The target is an HxlR-family transcriptional regulator from Burkholderiaceae, or possibly one domain of it: MTDAIELAVAPFASSRQSCSMEQYVKVLSGAWTLRIFWVLLGGGACRFAEIARTIGDVSPKVLTSQLRVLERGGFIERRVIRAKTPHVEYKLTERGLAIESVFRAMEKVAEDLFPTTGKAE

The starting nanobody, numbered sequentially along its chain: QVQLQESGGGLVQPGGSLRLSCAASGLTTDNYVASWYRQAPGKERELVATTRGNGGDTQYADSVKGRFTISRDNAKNTVSLQMNSLKPEDTAVYYCNLEIYGPGSRRDYWGQGTQVTVSS

Co-folded model of the target and the binder:
Amino acid sequence: MTDAIELAVAPFASSRQSCSMEQYVKVLSGAWTLRIFWVLLGGGACRFAEIARTIGDVSPKVLTSQLRVLERGGFIERRVIRAKTPHVEYKLTERGLAIESVFRAMEKVAEDLFPTTGKAE
Amino acid sequence: QVQLQESGGGLVQPGGSLRLSCAASGLTTDNYVASWYRQAPGKERELVATTRGNGGDTQYADSVKGRFTISRDNAKNTVSLQMNSLKPEDTAVYYCNLEIYGPGSRRDYWGQGTQVTVSS
Repeated sequence: MTDAIELAVAPFASSRQSCSMEQYVKVLSGAWTLRIFWVLLGGGACRFAEIARTIGDVSPKVLTSQLRVLERGGFIERRVIRAKTPHVEYKLTERGLAIESVFRAMEKVAEDLFPTTGKAE
Repeated sequence: QVQLQESGGGLVQPGGSLRLSCAASGLTTDNYVASWYRQAPGKERELVATTRGNGGDTQYADSVKGRFTISRDNAKNTVSLQMNSLKPEDTAVYYCNLEIYGPGSRRDYWGQGTQVTVSS
């Protein structure tokens, strides 16, 4: 019993080579991640063109790549809507929605540290 | 500039119904989250209902589920709260809130509030 527990603990300790916070930071630091999250937080389920239009100044190739990264990470889901006119929508998963509170906290601190011009944005 | 105006408040008896309306002027996007909050005297402001996008993604406080319905009309830039089976504990000032999301930014707008009083 004790030996089996010690062996199980050792593999667990060894397999923890990067912390969850580091994984979150890598995802959050993607070039368009904040903007994609803001669009989906406001719009809910959005088509590709709606996301692109709301963000502005992003190429379709870059947006496609960034959406794939977020989808593979489990933060957004891509759904084929089987309606009379089939289409594809993107929406935040529950994992993606969990990031909202982090962005709100970061926004509050960022506004204190790097004041914006207010309404010019 | 975005300005919000609530209407539809008033005095109603228990079991009655009211429909609140929030008219938004100066709104240039439909990428926003609309919410109704309420604040009773001596209590903290609490979230009542929230809707995202074109009204398909809604959430409600447990105390109002099944009785209240939030909806939005993007053509008229209005958000509504249908309140049925009203109880005295629903008495509060009700506030409309829009969180408007731009690329990398978020701005909050609040109305002045409308009084709802449920009393016999």

Nothing here is measured: all structures and effects on binding are predictions.

We begin with N31F/G104S. In CDR1, N31 rests against the target's G42 and T54 and hydrogen-bonds to the G43 backbone, while G104 in CDR3 grazes target R35 and W38. Predicted affinity is about the same, and we keep the starting design. F31 lies against V39, G43 and T54, perhaps making up for the lost hydrogen bond with nonpolar contact.

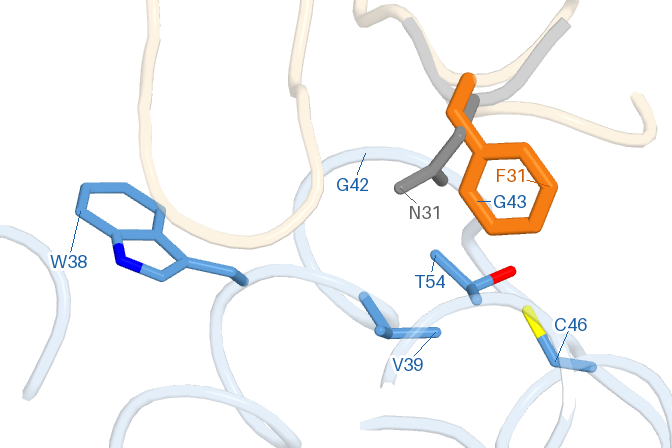
N31F near target V39, G43 and T54, with the old side chain gray, the new one orange and target residues blue. The close-ups each come from a single predicted structure, whose polar contacts are dashed; the text goes by what most predictions agree on, which may be fewer bonds.

Next comes S105W, at a CDR3 serine that only brushes target W38. The variant ranks about level and is not adopted. The tryptophan makes hardly more contact, so its large ring apparently goes unused in this pose.

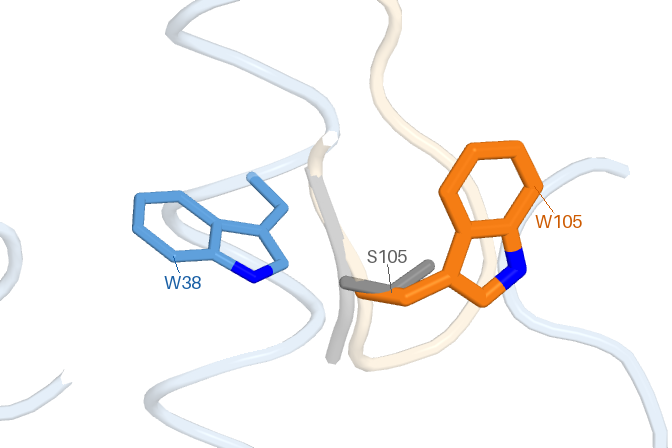
S105W beside target W38.

Round three is N31D/G53V. N31 again has its bond to target G43, and G53 in CDR2 bonds backbone to backbone with target G42. The pair is expected to hurt. No reliable binding pose emerges; a branched valine could crowd that close approach, but the aspartate may equally be responsible.

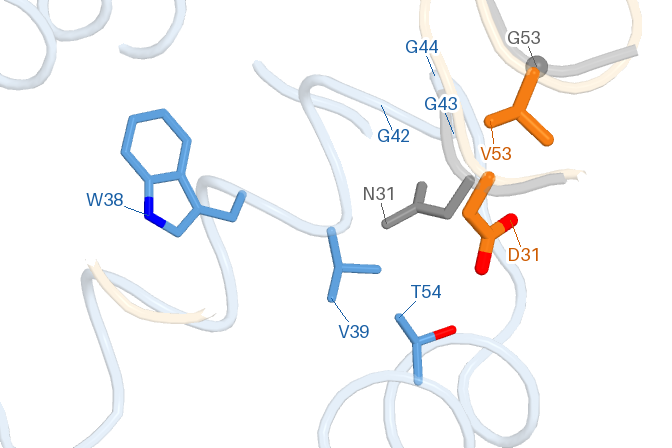
N31D/G53V overlaid on the earlier pose, near target G42, G43 and T54.

Now we try R52I/R107H. In CDR2, R52 leans on target L41, bonds to its backbone and forms a salt bridge with E100; R107 in CDR3 skims target A120 and E121. This ranks worse. The pose is uncertain, and we cannot yet separate the two substitutions.

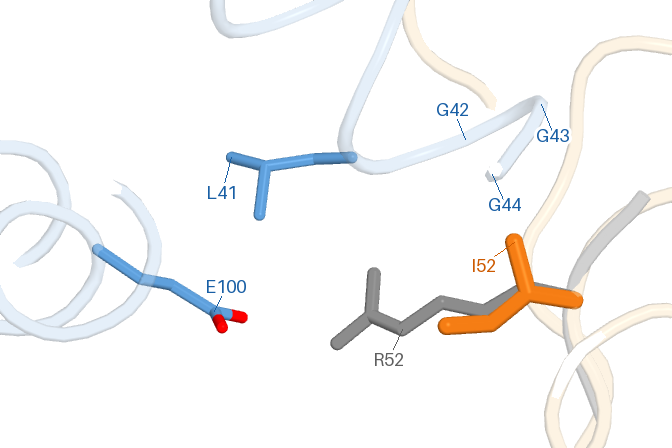
R52I overlaid on the earlier pose, near target L41 and E100.

R52K changes the same arginine, the partner of target L41 and E100. Predicted affinity is essentially unchanged, so the starting design stays. K52 moves against G44 without the salt bridge, and binder V33 picks up target G42. Arginine's particular contacts seem dispensable.

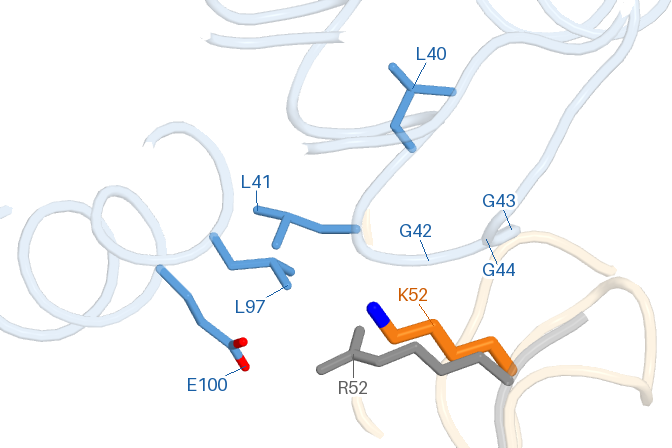
R52K among target L41, G44 and E100.

In CDR3, Y101H replaces a tyrosine that lies across target W38, L41 and G42 and hydrogen-bonds to R104. It is predicted to impair binding. The model finds no convincing pose, plausibly because histidine is too small and polar for this largely nonpolar patch.

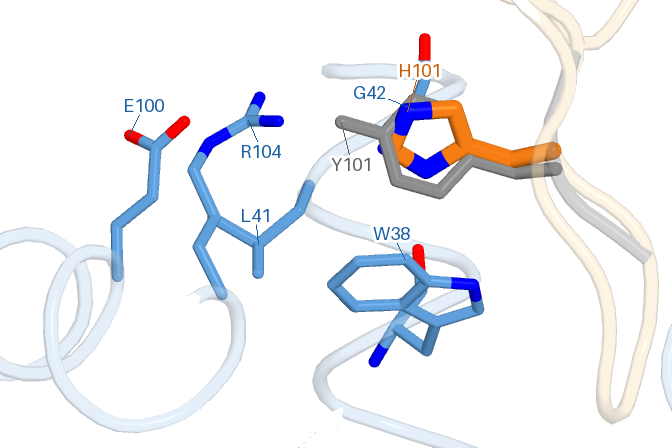
Y101H near target W38, L41, G42 and R104.

Round seven takes R52I alone, replacing the side chain that meets target L41 and E100. The variant is inferior by the score. Again the pose is unresolved. Since lysine is tolerated, this position probably needs length, flexibility or positive charge, all of which isoleucine gives up.

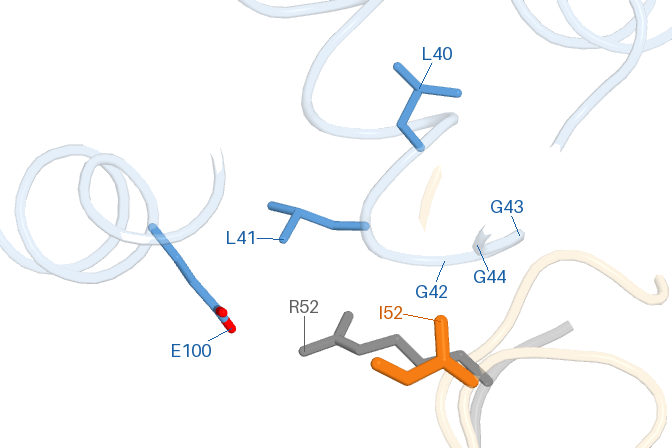
R52I overlaid on the earlier pose, beside target L41, G42 and E100.

We then combine R52K/N54R/S105W. R52 engages target L41 and E100, N54 in CDR2 has no stable partner, and S105 brushes W38. The combination ranks better and becomes the working design. R54 forms a salt bridge with target E50, and binder N31 gains a bond to the V39 backbone, while K52 and W105 make only faint contact. The new charge pair is a tempting explanation, since the other substitutions were each neutral, but N54R is never tested alone.

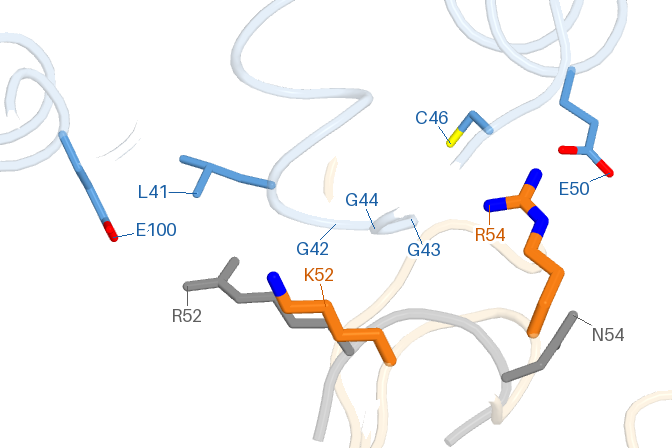
R52K and N54R near target L41, E50 and E100.

On that background comes E99D/Y101R, both in CDR3. E99 has a salt bridge with target R104, and Y101 covers W38, L41 and G42. Predicted affinity is far lower. With no dependable pose, we can only suggest that the shorter acid falls short of R104, or that the new arginine is repelled by it.

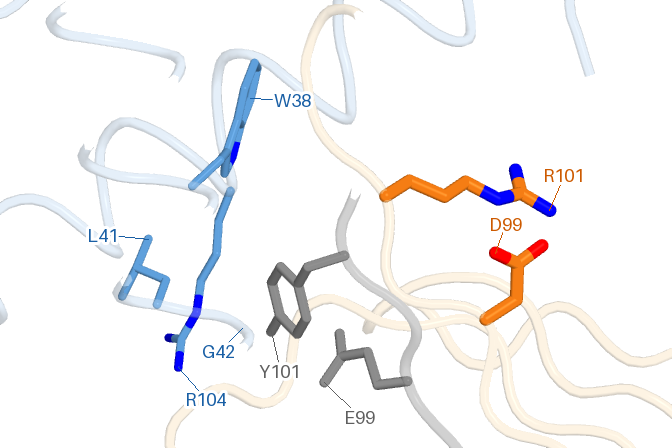
E99D/Y101R near target W38, L41 and R104.

Y101M revisits that tyrosine, with its ring on target W38 and its bond to R104. This is predicted to improve binding, and we carry it forward. The pose shifts: M101 settles against R35, V39 and T54, while binder V33 and K52 meet target L41. A flexible, nonpolar chain may reach a fit that the rigid ring cannot.

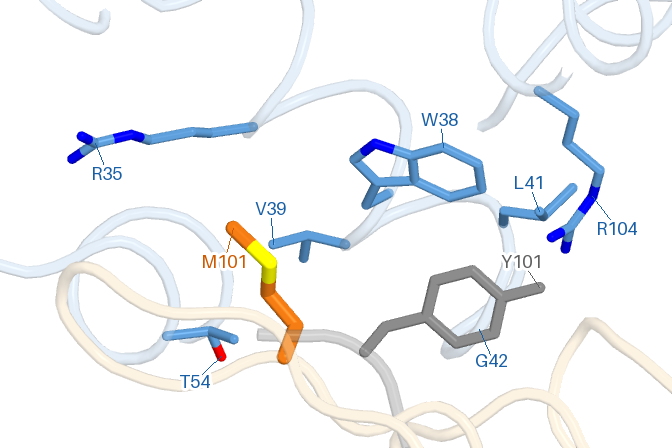
Y101M among target R35, W38, V39 and T54.

Round eleven, E99A, removes the acid paired with target R104. It ranks far worse. Alanine makes no lasting contact, and binder R54 loses a backbone bond to target G42. The salt bridge probably helps hold the wider interface in place.

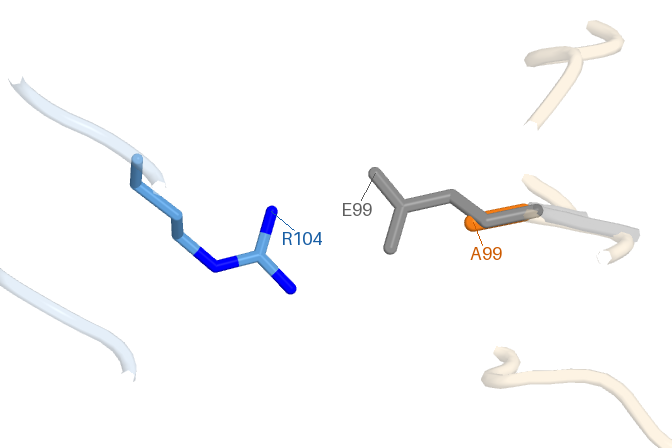
E99A opposite target R104.

Back in CDR2, D57T alters a residue that scarcely reaches target L97. It is expected to hurt considerably. T57 has no steady partner, the pose moves, and binder M101 loses R35, V39 and T54. The aspartate's own contacts do not explain so large an effect.

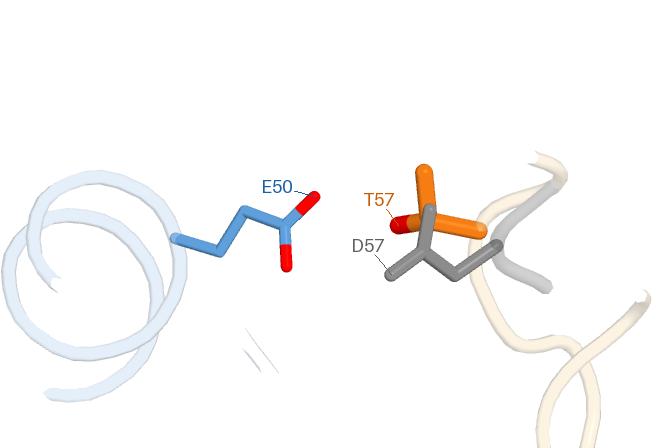
D57T with target E50, the old binder overlaid on the new pose.

Next is G104S/R107T. Here binder G104 bonds backbone to backbone with target I55, while R107 lies against A120 and E121 and bonds to the latter's backbone. The pair is superior by the score and becomes the working design. T107 lets go of the target, the backbones of S104 and P103 bond to R35, and W105 now sits against W38 and hydrogen-bonds to E107. The loop seems to seat better, though neither substitution can take the credit alone.

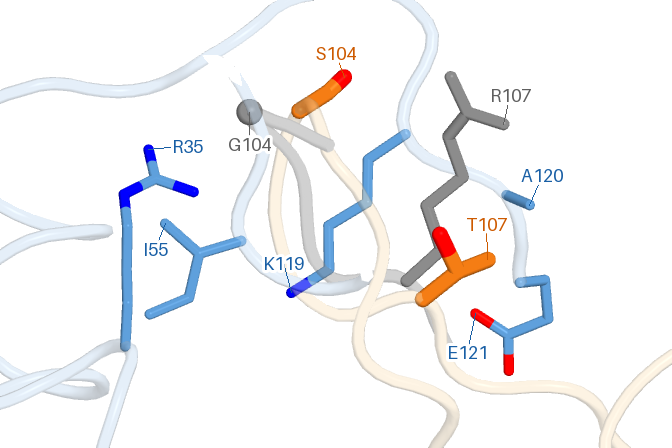
G104S/R107T near target R35, I55, A120 and E121.

Round fourteen pairs R54N/M101F. R54 holds target G42, G43 and E50, and M101 touches R35, W38, V39 and T54. Predicted affinity is lower. F101 keeps those neighbours and adds I55, but N54 has no salt bridge, and binder G53 loses its bond to G42. Either the missing charge or the stiffer ring could be the cause.

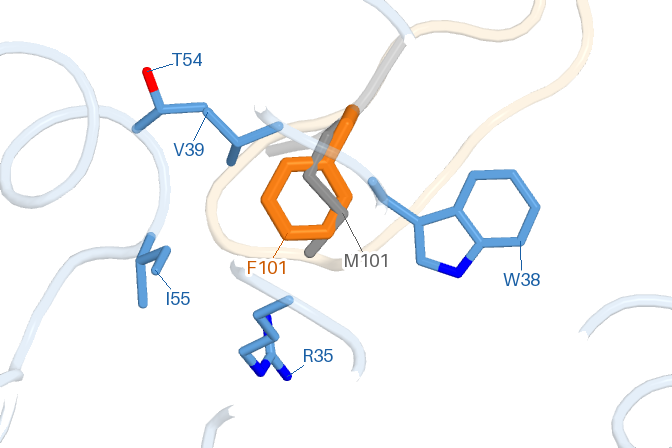
M101F among target R35, W38, V39, T54 and I55.

W105S restores the original serine where tryptophan now touches target L34, R35 and W38 and bonds to E107. The reversal ranks far worse. Serine holds none of those contacts. A substitution that was neutral in round two has thus come to matter, presumably because the loop now puts the ring against the target.

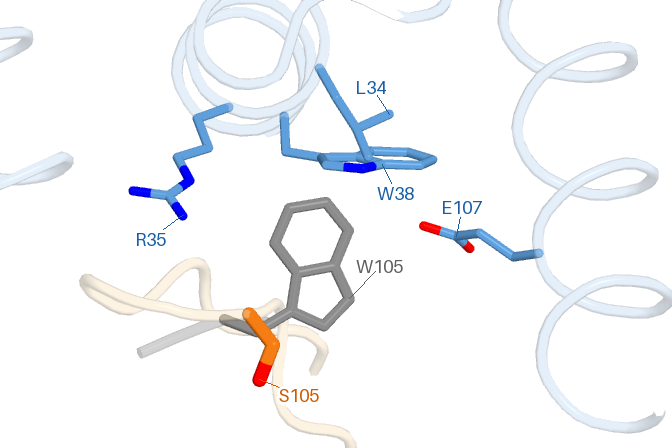
W105S beside target L34, R35, W38 and E107.

With G102S we change a CDR3 glycine that only lightly touches target R35 and T54. It is predicted to impair binding severely. S102 finds no stable contact, the pose shifts, and binder N31 loses its contacts with G43 and E50. Glycine may permit a backbone turn that serine strains.

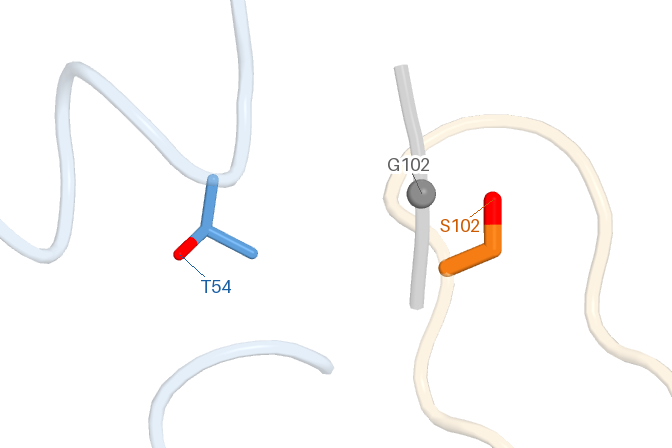
G102S near target T54.

E99S puts a small polar residue in place of the glutamate that pairs with target R104. It is inferior by the score. S99 has no regular partner, and binder W105 loses its bond to target E107. Together with the alanine result, this suggests that the position needs a charge with enough reach.

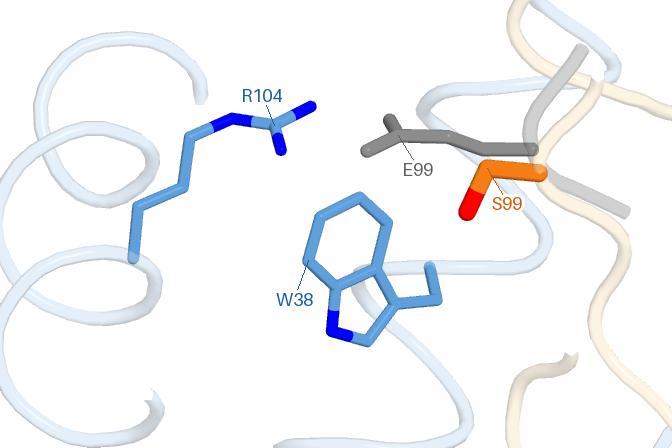
E99S near target W38 and R104.

G53H adds a side chain to the glycine whose backbone bonds with those of target L41 and G42. The variant ranks worse. H53 keeps both bonds and gains contact with L41, G44 and L97, so the contacts do not explain the loss; backbone strain is one possibility.

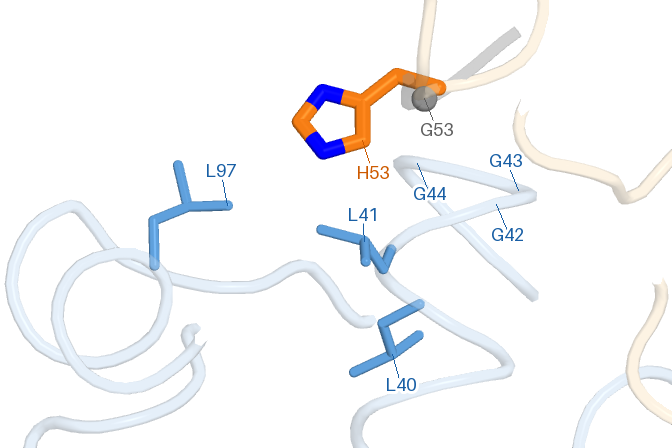
G53H among target L41, G42, G44 and L97.

The best design is therefore the one from round thirteen, carrying R52K/N54R/Y101M/G104S/S105W/R107T. It ranks far better than the start, with moderate confidence in its modelled interface.

Its sequence: QVQLQESGGGLVQPGGSLRLSCAASGLTTDNYVASWYRQAPGKERELVATTKGRGGDTQYADSVKGRFTISRDNAKNTVSLQMNSLKPEDTAVYYCNLEIMGPSWRTDYWGQGTQVTVSS

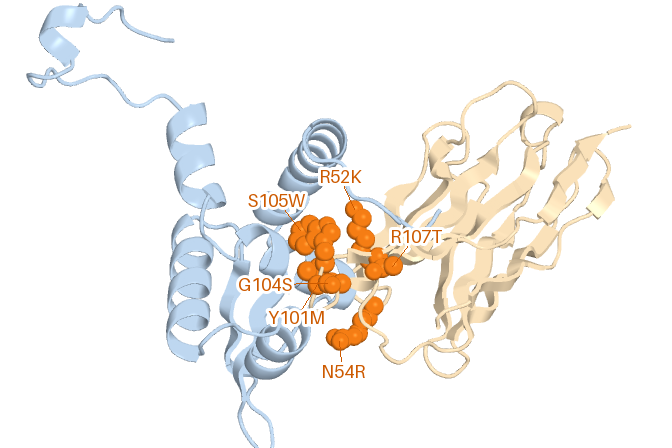
The final complex, target pale blue and binder pale orange, with side chains that differ from the start as orange spheres.

So what does this target want? Along the helix running from its L34 to G43, the predictions favor a flexible nonpolar methionine at binder position 101 and, once CDR3 is seated, a tryptophan at 105. Where that helix ends, they favor close hydrogen bonding from binder N31 and the backbones of G53 and R54.

Around this core, they favor complementary charges: glutamate at binder 99 for target R104, lysine or arginine at 52 near target E100, and probably arginine at 54 for target E50. Binder R106 also pairs with target E107, though it was never varied.

They argue against small neutral residues at binder 99, isoleucine at 52 and histidine at 101. They also favor leaving binder G53, D57 and G102 alone, even though the last two hardly touch the target.